The target is a DNA-binding helix-turn-helix protein from Capnocytophaga, or possibly one domain of it. Its site consists of two helical stretches and their adjoining loops, and the binder is a nanobody of 125 residues.

Target sequence: MKKYTNLEEATEKVDSVLTKIRKLRLAQQLSCEQMGDILGVDTTTYRRIENGQHRLRVETLITIAKALGTTIYSLLEEPNISHTLAEG

Starting nanobody: QVQLVETGGGLVQAGGSLRLSCAASGRPLSSYNMAWFRQAPGTEREFVALISRSGSTYYADSVKGRFVISRDNDKNMAYLQMNSLKSEDTAIYYCGAMYGLNEDLIDNEEMYFYWGQGTQVTVSS

The two are predicted to dock like this:
């Protein structure tokens, strides 16, 4: 069983999620303006969310997943050595 | 932020044809994957067809070969050409818009952000 994660590990996981969000947004050819429109925020606010300079609420993450055509599970899942090797 | 209005519904004889239109306003249609759903009385809204932003098309098995979805981004319109109509096609038809495309989720109405008000199609025998 893995040890209890601290706040620092959670912050790094959030950064990984935001990186996935940016990659998926670009792959779907969605602009920061469009994402802002979807979330009811201006473009600058969305850009700060995606860059980790603004709070990422769960409600916001749910809406982002929907907009990107993906699931929260996919955004939160990180490749790890055991998962990757199982596919090998 | 996009408003969708369906037109073209009506009464048609079985075996006949009808063309539905979905007019978009407020935002360019080119920004969306566009779909048609339908709902008969006493049922849940069911997927009919989708056309992606890139023009790829997807159809429910029940309409494949009979219905043709299309889009005209210059006119900000999406269309559903319905041929060889059957009484089972009687329903309210809705156009819907989504942003990201995932083939596994195109039939999930919760993935669509915007809907029109619907247009009634009635197929008489």
């Amino acid at each position: 069983m893995k040890k209890y994660t601290n706040l620092e590990e959670a912050t790094e996981k959030v950064d990984s999620v935001l990186t996935k969000i940016r990659k998926l947004r670009l792959a779907q050819q969605l602009s920061c303006e469009q994402m802002g429109d979807i979330l009811g925020v201006d473009t600058t606010t969305y850009r700060r969310i995606e860059n980790g300079q603004h709070r990422l609420r769960v409600e916001t993450l749910i809406t982002i997943a929907k907009a990107l055509g993906t699931t929260i599970y996919s955004l939160l899942e990180e490749p790890n050595i055991s998962h990757t090797l199982a596919e090998g | 932020q996009v408003q969708l209005v369906e037109t073209g519904g009506g009464l048609v004889q079985a075996g006949g044809s009808l063309r539905l239109s979905c007019a978009a306003s407020g935002r360019p249609l080119s920004s969306y994957n566009m779909a048609w759903f339908r709902q008969a009385p006493g049922t849940e809204r069911e997927f009919v067809a989708l056309i992606s932003r890139s023009g790829s098309t997807y159809y429910a098995d029940s309409v494949k070969g009979r219905f043709v979805i299309s889009r005209d981004n210059d006119k900000n319109m999406a269309y559903l050409q319905m041929n060889s109509l059957k009484s089972e096609d009687t329903a309210i038809y809705y156009c819907g818009a989504m942003y990201g495309l995932n083939e596994d989720l195109i039939d999930n109405e919760e993935m669509y952000f915007y809907w029109g008000q619907g247009t009634q199609v009635t197929v008489s025998s």

Residues are numbered sequentially along each chain, without an antibody numbering scheme. One side of the target site runs from Q28 to I38, the other from T63 to T71. Every structure and outcome described here is a computational prediction, and none has been measured.

The starting binder engages mainly through CDR3. Its Y99 and F113 both pack against target I38 and A67, while the backbones of G100, L101 and E110 hydrogen-bond to target A67, Q28 and K66, respectively. In CDR1, R27 forms a salt bridge with target D37, and in CDR2, R53 bonds to the backbone of target Q28. Each step alters the incumbent, the best binder so far.

With M98R+Y99L in CDR3, predicted binding improves. Binder M98 has no stable contact, and the arginine only grazes target G69. Tyrosine 99 covers target L30, I38 and A67, whereas the smaller leucine lies against L30 and Q34. The binder also loses its N102 hydrogen bond and some M111 packing, so the contacts do not explain the gain. The pair is carried forward.

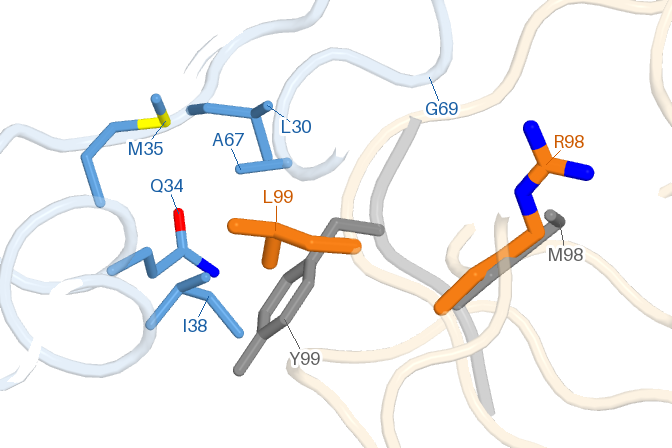
M98R+Y99L near target L30, Q34, I38, A67 and G69, with old side chains in gray, new ones in orange and target residues in blue. Each close-up shows one of several predicted models, with close polar atoms joined by dashes; the text goes by what most predictions agree on, which may be fewer bonds.

If we introduce L101T, we see looser predicted binding. Either residue bonds to target Q28 through the binder's backbone. Nearby contacts shift, with binder L99 trading target Q34 for I38, but nothing clearly accounts for the decline. Leucine stays.

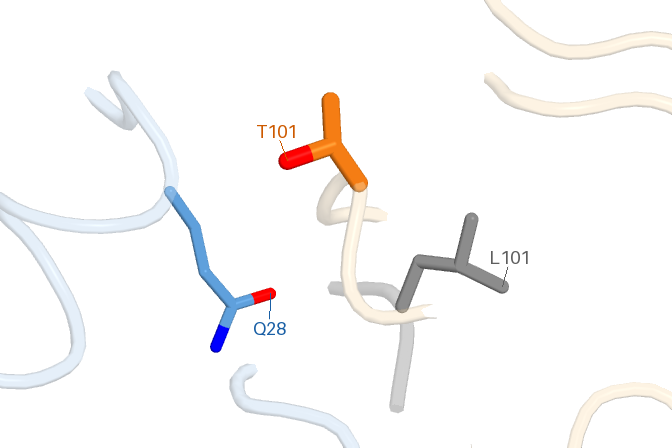
L101T beside target Q28.

The binder bearing L99R is predicted to hold the target far less well than the incumbent, and the model cannot place it reliably. The leucine packs against target L30 and Q34, on a largely nonpolar patch that is probably a costly place to bury a charge.

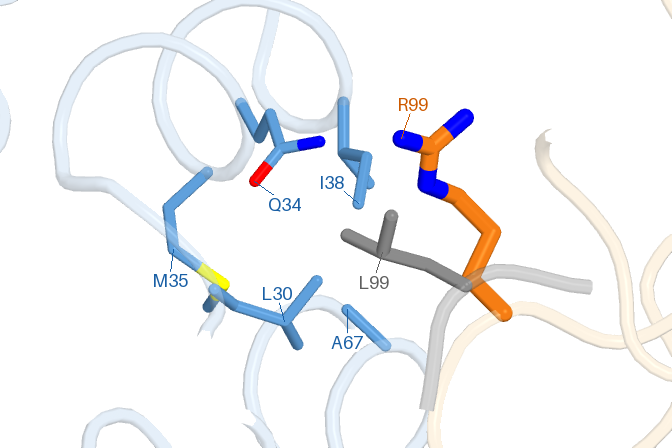
L99R among target L30, Q34, M35, I38 and A67.

For N102V+E110D+Y112F, the computed verdict is improved binding. Binder N102 only brushes target G69 and T70, whereas valine packs against both. Positions 110 and 112 remain marginal to target K66, while binder L99 gains target A67 and binder Y114 gains I38. Broader nonpolar contact plausibly helps, although no single substitution can be credited. All three enter the incumbent.

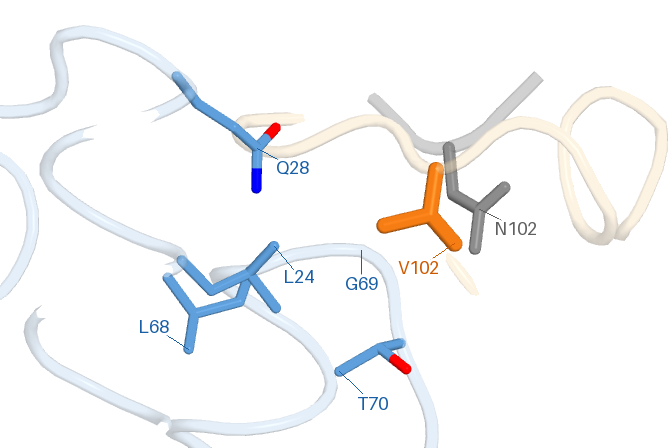
N102V beside target L68, G69 and T70.

Introducing S31T+R53I+F112G gives much looser predicted binding, with no dependable pose. In the incumbent, binder S31 in CDR1 hydrogen-bonds to target Q34, and binder R53 bonds to the Q28 backbone and packs against L30. Isoleucine cannot supply that side-chain bond, and glycine may loosen CDR3 at a position that hardly meets the target. The effects cannot be separated, and the set is dropped.

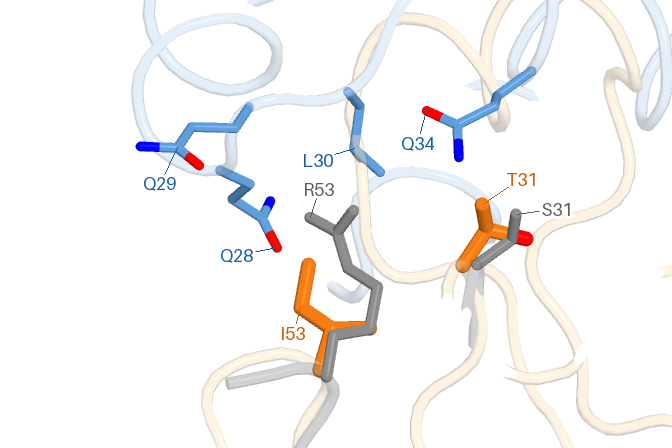
R53I and S31T, laid onto the earlier design's pose, near target Q28, L30 and Q34.

The binder bearing V102R is expected to hold about as well as the incumbent. Valine packs against target G69 and T70; arginine keeps T70 and hydrogen-bonds to it and to S74. Meanwhile binder R98 loses the bond to the target G69 backbone that it makes in the incumbent. Gains and losses may cancel, and valine is retained.

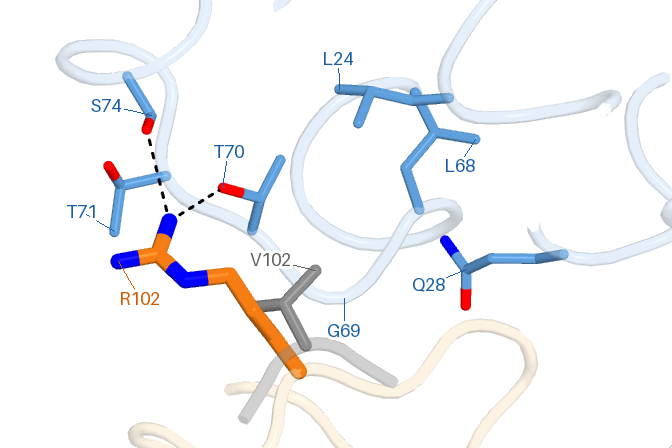
V102R near target G69, T70 and S74.

With L99F+F113A, predicted binding worsens sharply and no credible complex emerges. Binder L99 now contacts target L30, Q34, I38 and A67, with binder F113 alongside on I38, K66 and A67. Enlarging one side chain while truncating its partner probably spoils their joint fit, and neither change is kept.

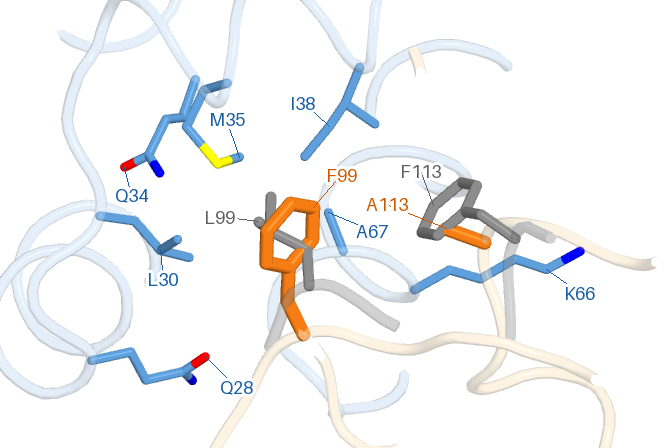
L99F+F113A around target L30, I38, K66 and A67.

If we restore three starting residues through R98M+D110E+F112Y, we see far looser predicted binding and an uncertain pose. Methionine cannot reproduce the bond from binder R98 to the target G69 backbone, while positions 110 and 112 only skim target K66. Since the starting binder accommodates all three residues, their effect seems to depend on the rest of the loop. The incumbent stands.

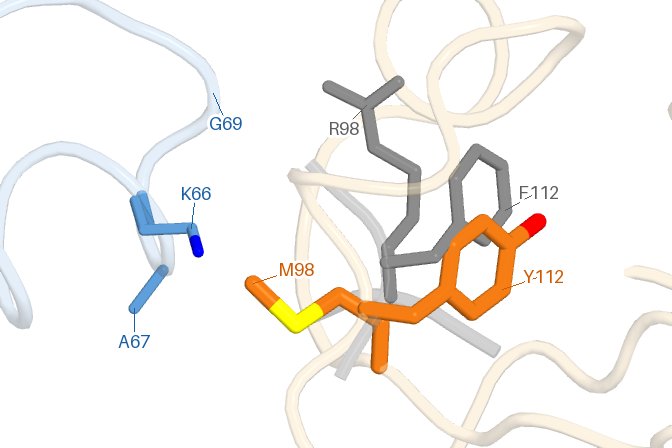
R98M and F112Y near target K66, A67 and G69.

The binder bearing R98S+G100H+M111Y is predicted to fare far worse than the incumbent, with no reliable placement. Serine shortens the side chain that reaches target G69, histidine adds bulk where binder G100 pairs backbone to backbone with target A67, and tyrosine replaces a flexible methionine lying on target G69 and T70. Any of these could be responsible.

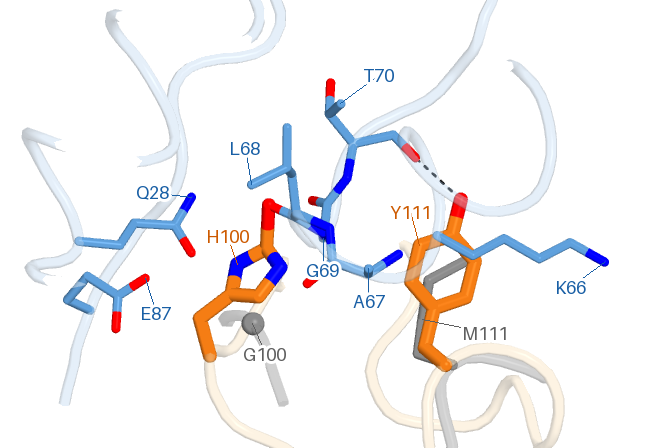
G100H and M111Y beside target A67, G69 and T70.

For G100N, the computed verdict is worsened binding. Asparagine preserves the backbone bond to target A67, adds a bond to the K66 backbone and packs against L68 and G69. Despite these and other gains, binder R98 loses its bond to target G69, L99 loses A67 and V102 loses T70. A side chain here appears to displace its neighbours, so glycine remains.

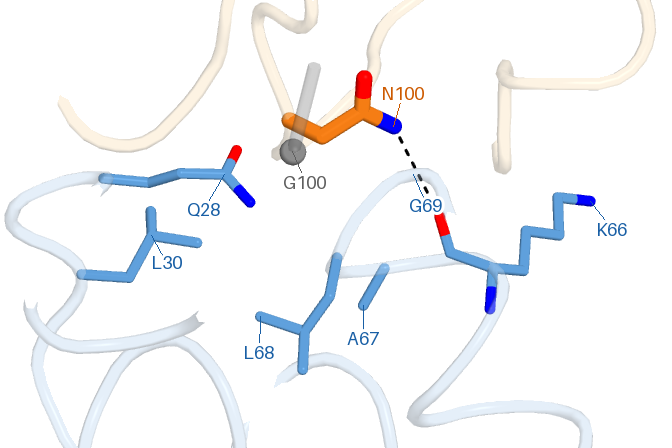
G100N among target K66, A67, L68 and G69.

Introducing F113I produces much looser predicted binding, and the pose becomes indeterminate. The binder's phenylalanine spans target I38, K66 and A67. Isoleucine is also hydrophobic, but shorter and branched, which suggests that the reach and flat face of the ring matter. Phenylalanine stays.

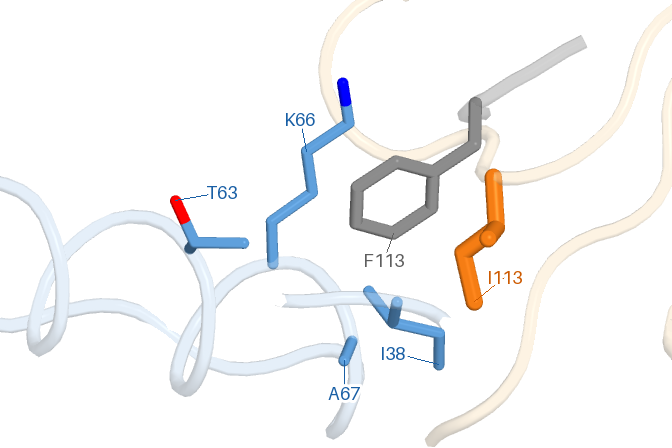
F113I against target I38, T63, K66 and A67.

The binder bearing R98N is expected to hold far less well than the incumbent, and no trustworthy pose is found. Asparagine can donate hydrogen bonds but may be too short to reach the target G69 backbone. Arginine could also support the shape of CDR3, and it is retained.

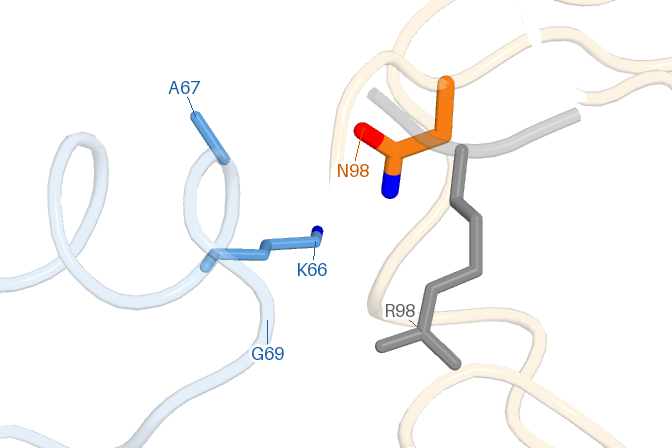
R98N near target K66, A67 and G69.

With L99F+F112L+Y114W, predicted binding worsens greatly, leaving no settled pose. Binder L99 and Y114 both contact target I38, so enlarging both may crowd it; F112 contributes little direct contact. Phenylalanine at 99 has again accompanied a large loss, though never in isolation, and the set is discarded.

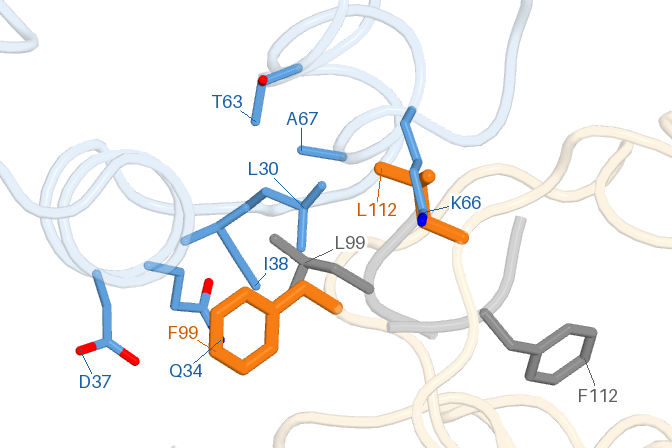
L99F and F112L, laid onto the earlier design's pose, near target L30, I38, K66 and A67.

If we introduce S31L+G100S+F113L, we see far looser predicted binding without a dependable structure. The binder gives up the serine hydroxyl that bonds to target Q34, the glycine beside A67 and the ring over I38. The last two changes echo earlier single-substitution losses, so little can be inferred about position 31. None is kept.

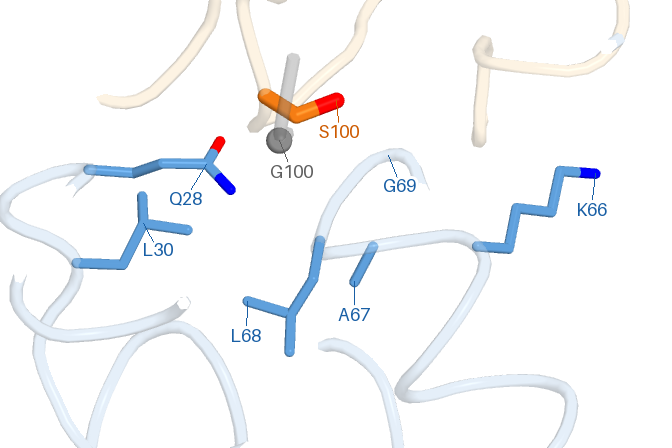
G100S near target K66, A67, L68 and G69.

The binder bearing L99W is predicted to hold far less well than the incumbent and cannot be placed with confidence. Leucine fits among target L30, Q34, I38 and A67, where the double ring is probably too large, even though the starting tyrosine was accommodated. Leucine remains.

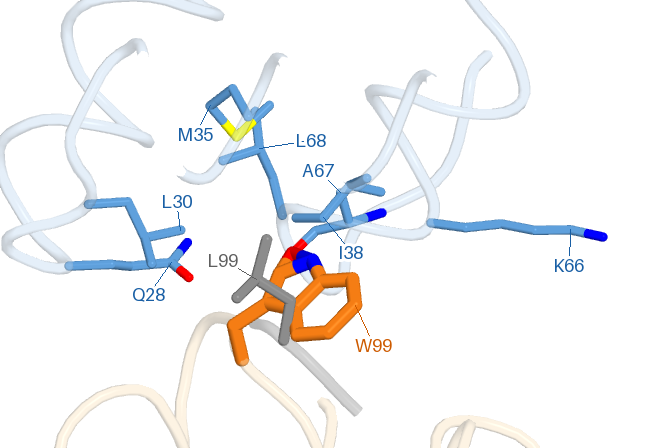
L99W among target L30, M35, I38 and A67.

For R53G+L105Y+F113T, the computed verdict is greatly worsened binding. Tyrosine at binder position 105 extends the leucine's contact with target T70 to T71. However, glycine at 53 abandons target Q28 and L30, threonine at 113 keeps I38 but loses K66 and A67, and binder V102 leaves T70. The gain at the edge apparently cannot offset these losses, and the incumbent stands.

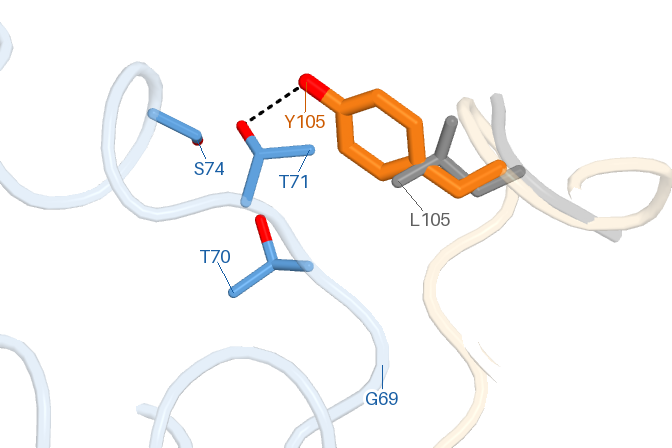
L105Y beside target T70, T71 and S74.

Introducing S31W in CDR1 gives much tighter predicted binding. The serine's hydrogen bond to target Q34 gives way to packing across E33, Q34 and D37, and binder R27 now also packs against D37. Although these target residues are polar, their side-chain carbons probably offer the broad ring a surface along the helix. This variant becomes the incumbent.

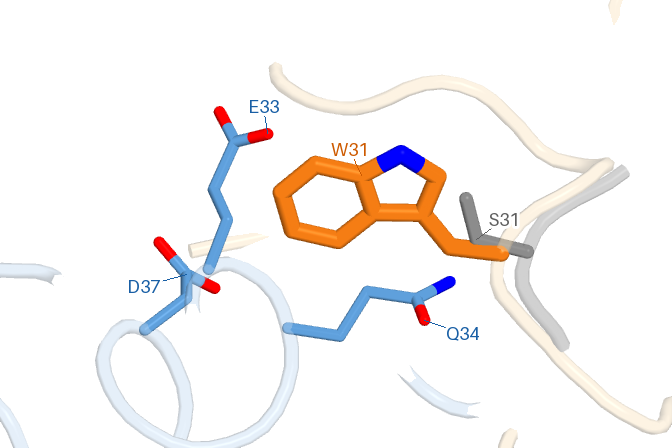
S31W against target E33, Q34 and D37.

The binder bearing R53I+Y114E is expected to hold far less well than the incumbent, with no reliable pose. Isoleucine cannot make the bonds from binder R53 to the backbones of target Q28 and Q29, and glutamate puts a charge where binder Y114 packs against target I38. Either could be costly, and both are discarded.

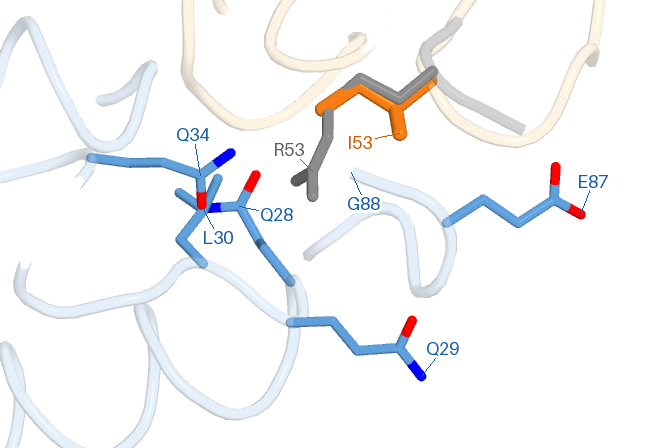
R53I, laid onto the earlier design's pose, near target Q28, Q29 and L30.

The best design overall carries S31W+M98R+Y99L+N102V+E110D+Y112F. It is predicted to bind far better than the starting nanobody, and its interface is modelled with confidence.

Final nanobody: QVQLVETGGGLVQAGGSLRLSCAASGRPLSWYNMAWFRQAPGTEREFVALISRSGSTYYADSVKGRFVISRDNDKNMAYLQMNSLKSEDTAIYYCGARLGLVEDLIDNEDMFFYWGQGTQVTVSS

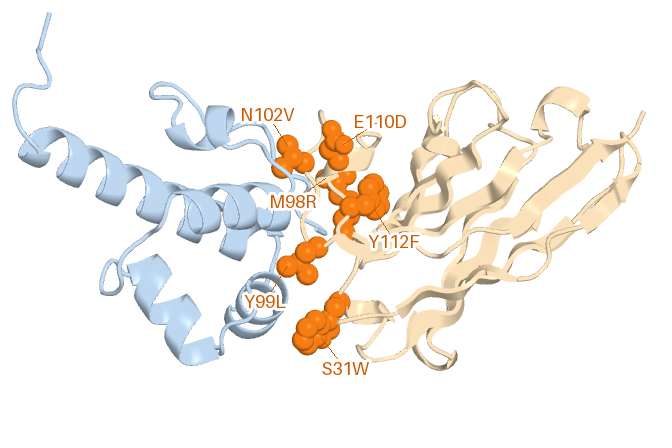
The final complex, with the target in pale blue, the binder in pale orange and side chains that differ from the start as orange spheres.

The predictions favor a closely fitted hydrophobic centre over target L30, M35, I38 and A67, supplied by leucine at binder position 99 and phenylalanine at 113, with Y114 alongside. They favor glycine at 100, whose backbone pairs with target A67, and leucine over threonine at 101. Arginine is preferred to asparagine at 98, although it makes no steady contact in the final model. Around this centre, binder W31 covers the target helix from E33 to D37, next to the salt bridge from binder R27. Binder R53 bonds to the backbone of target Q28 and Q29, and every variant lacking it fares much worse, though always with other changes. Position 102, beside target T70, is more permissive and accepts valine or arginine.

The changes to avoid, on these predictions, are a charge or a very large ring at 99, loss of the ring at 113 and a side chain at 100. Added bulk is favored where it can lie along the exposed helix, whereas new contacts within CDR3 seem to bring little when they displace existing ones.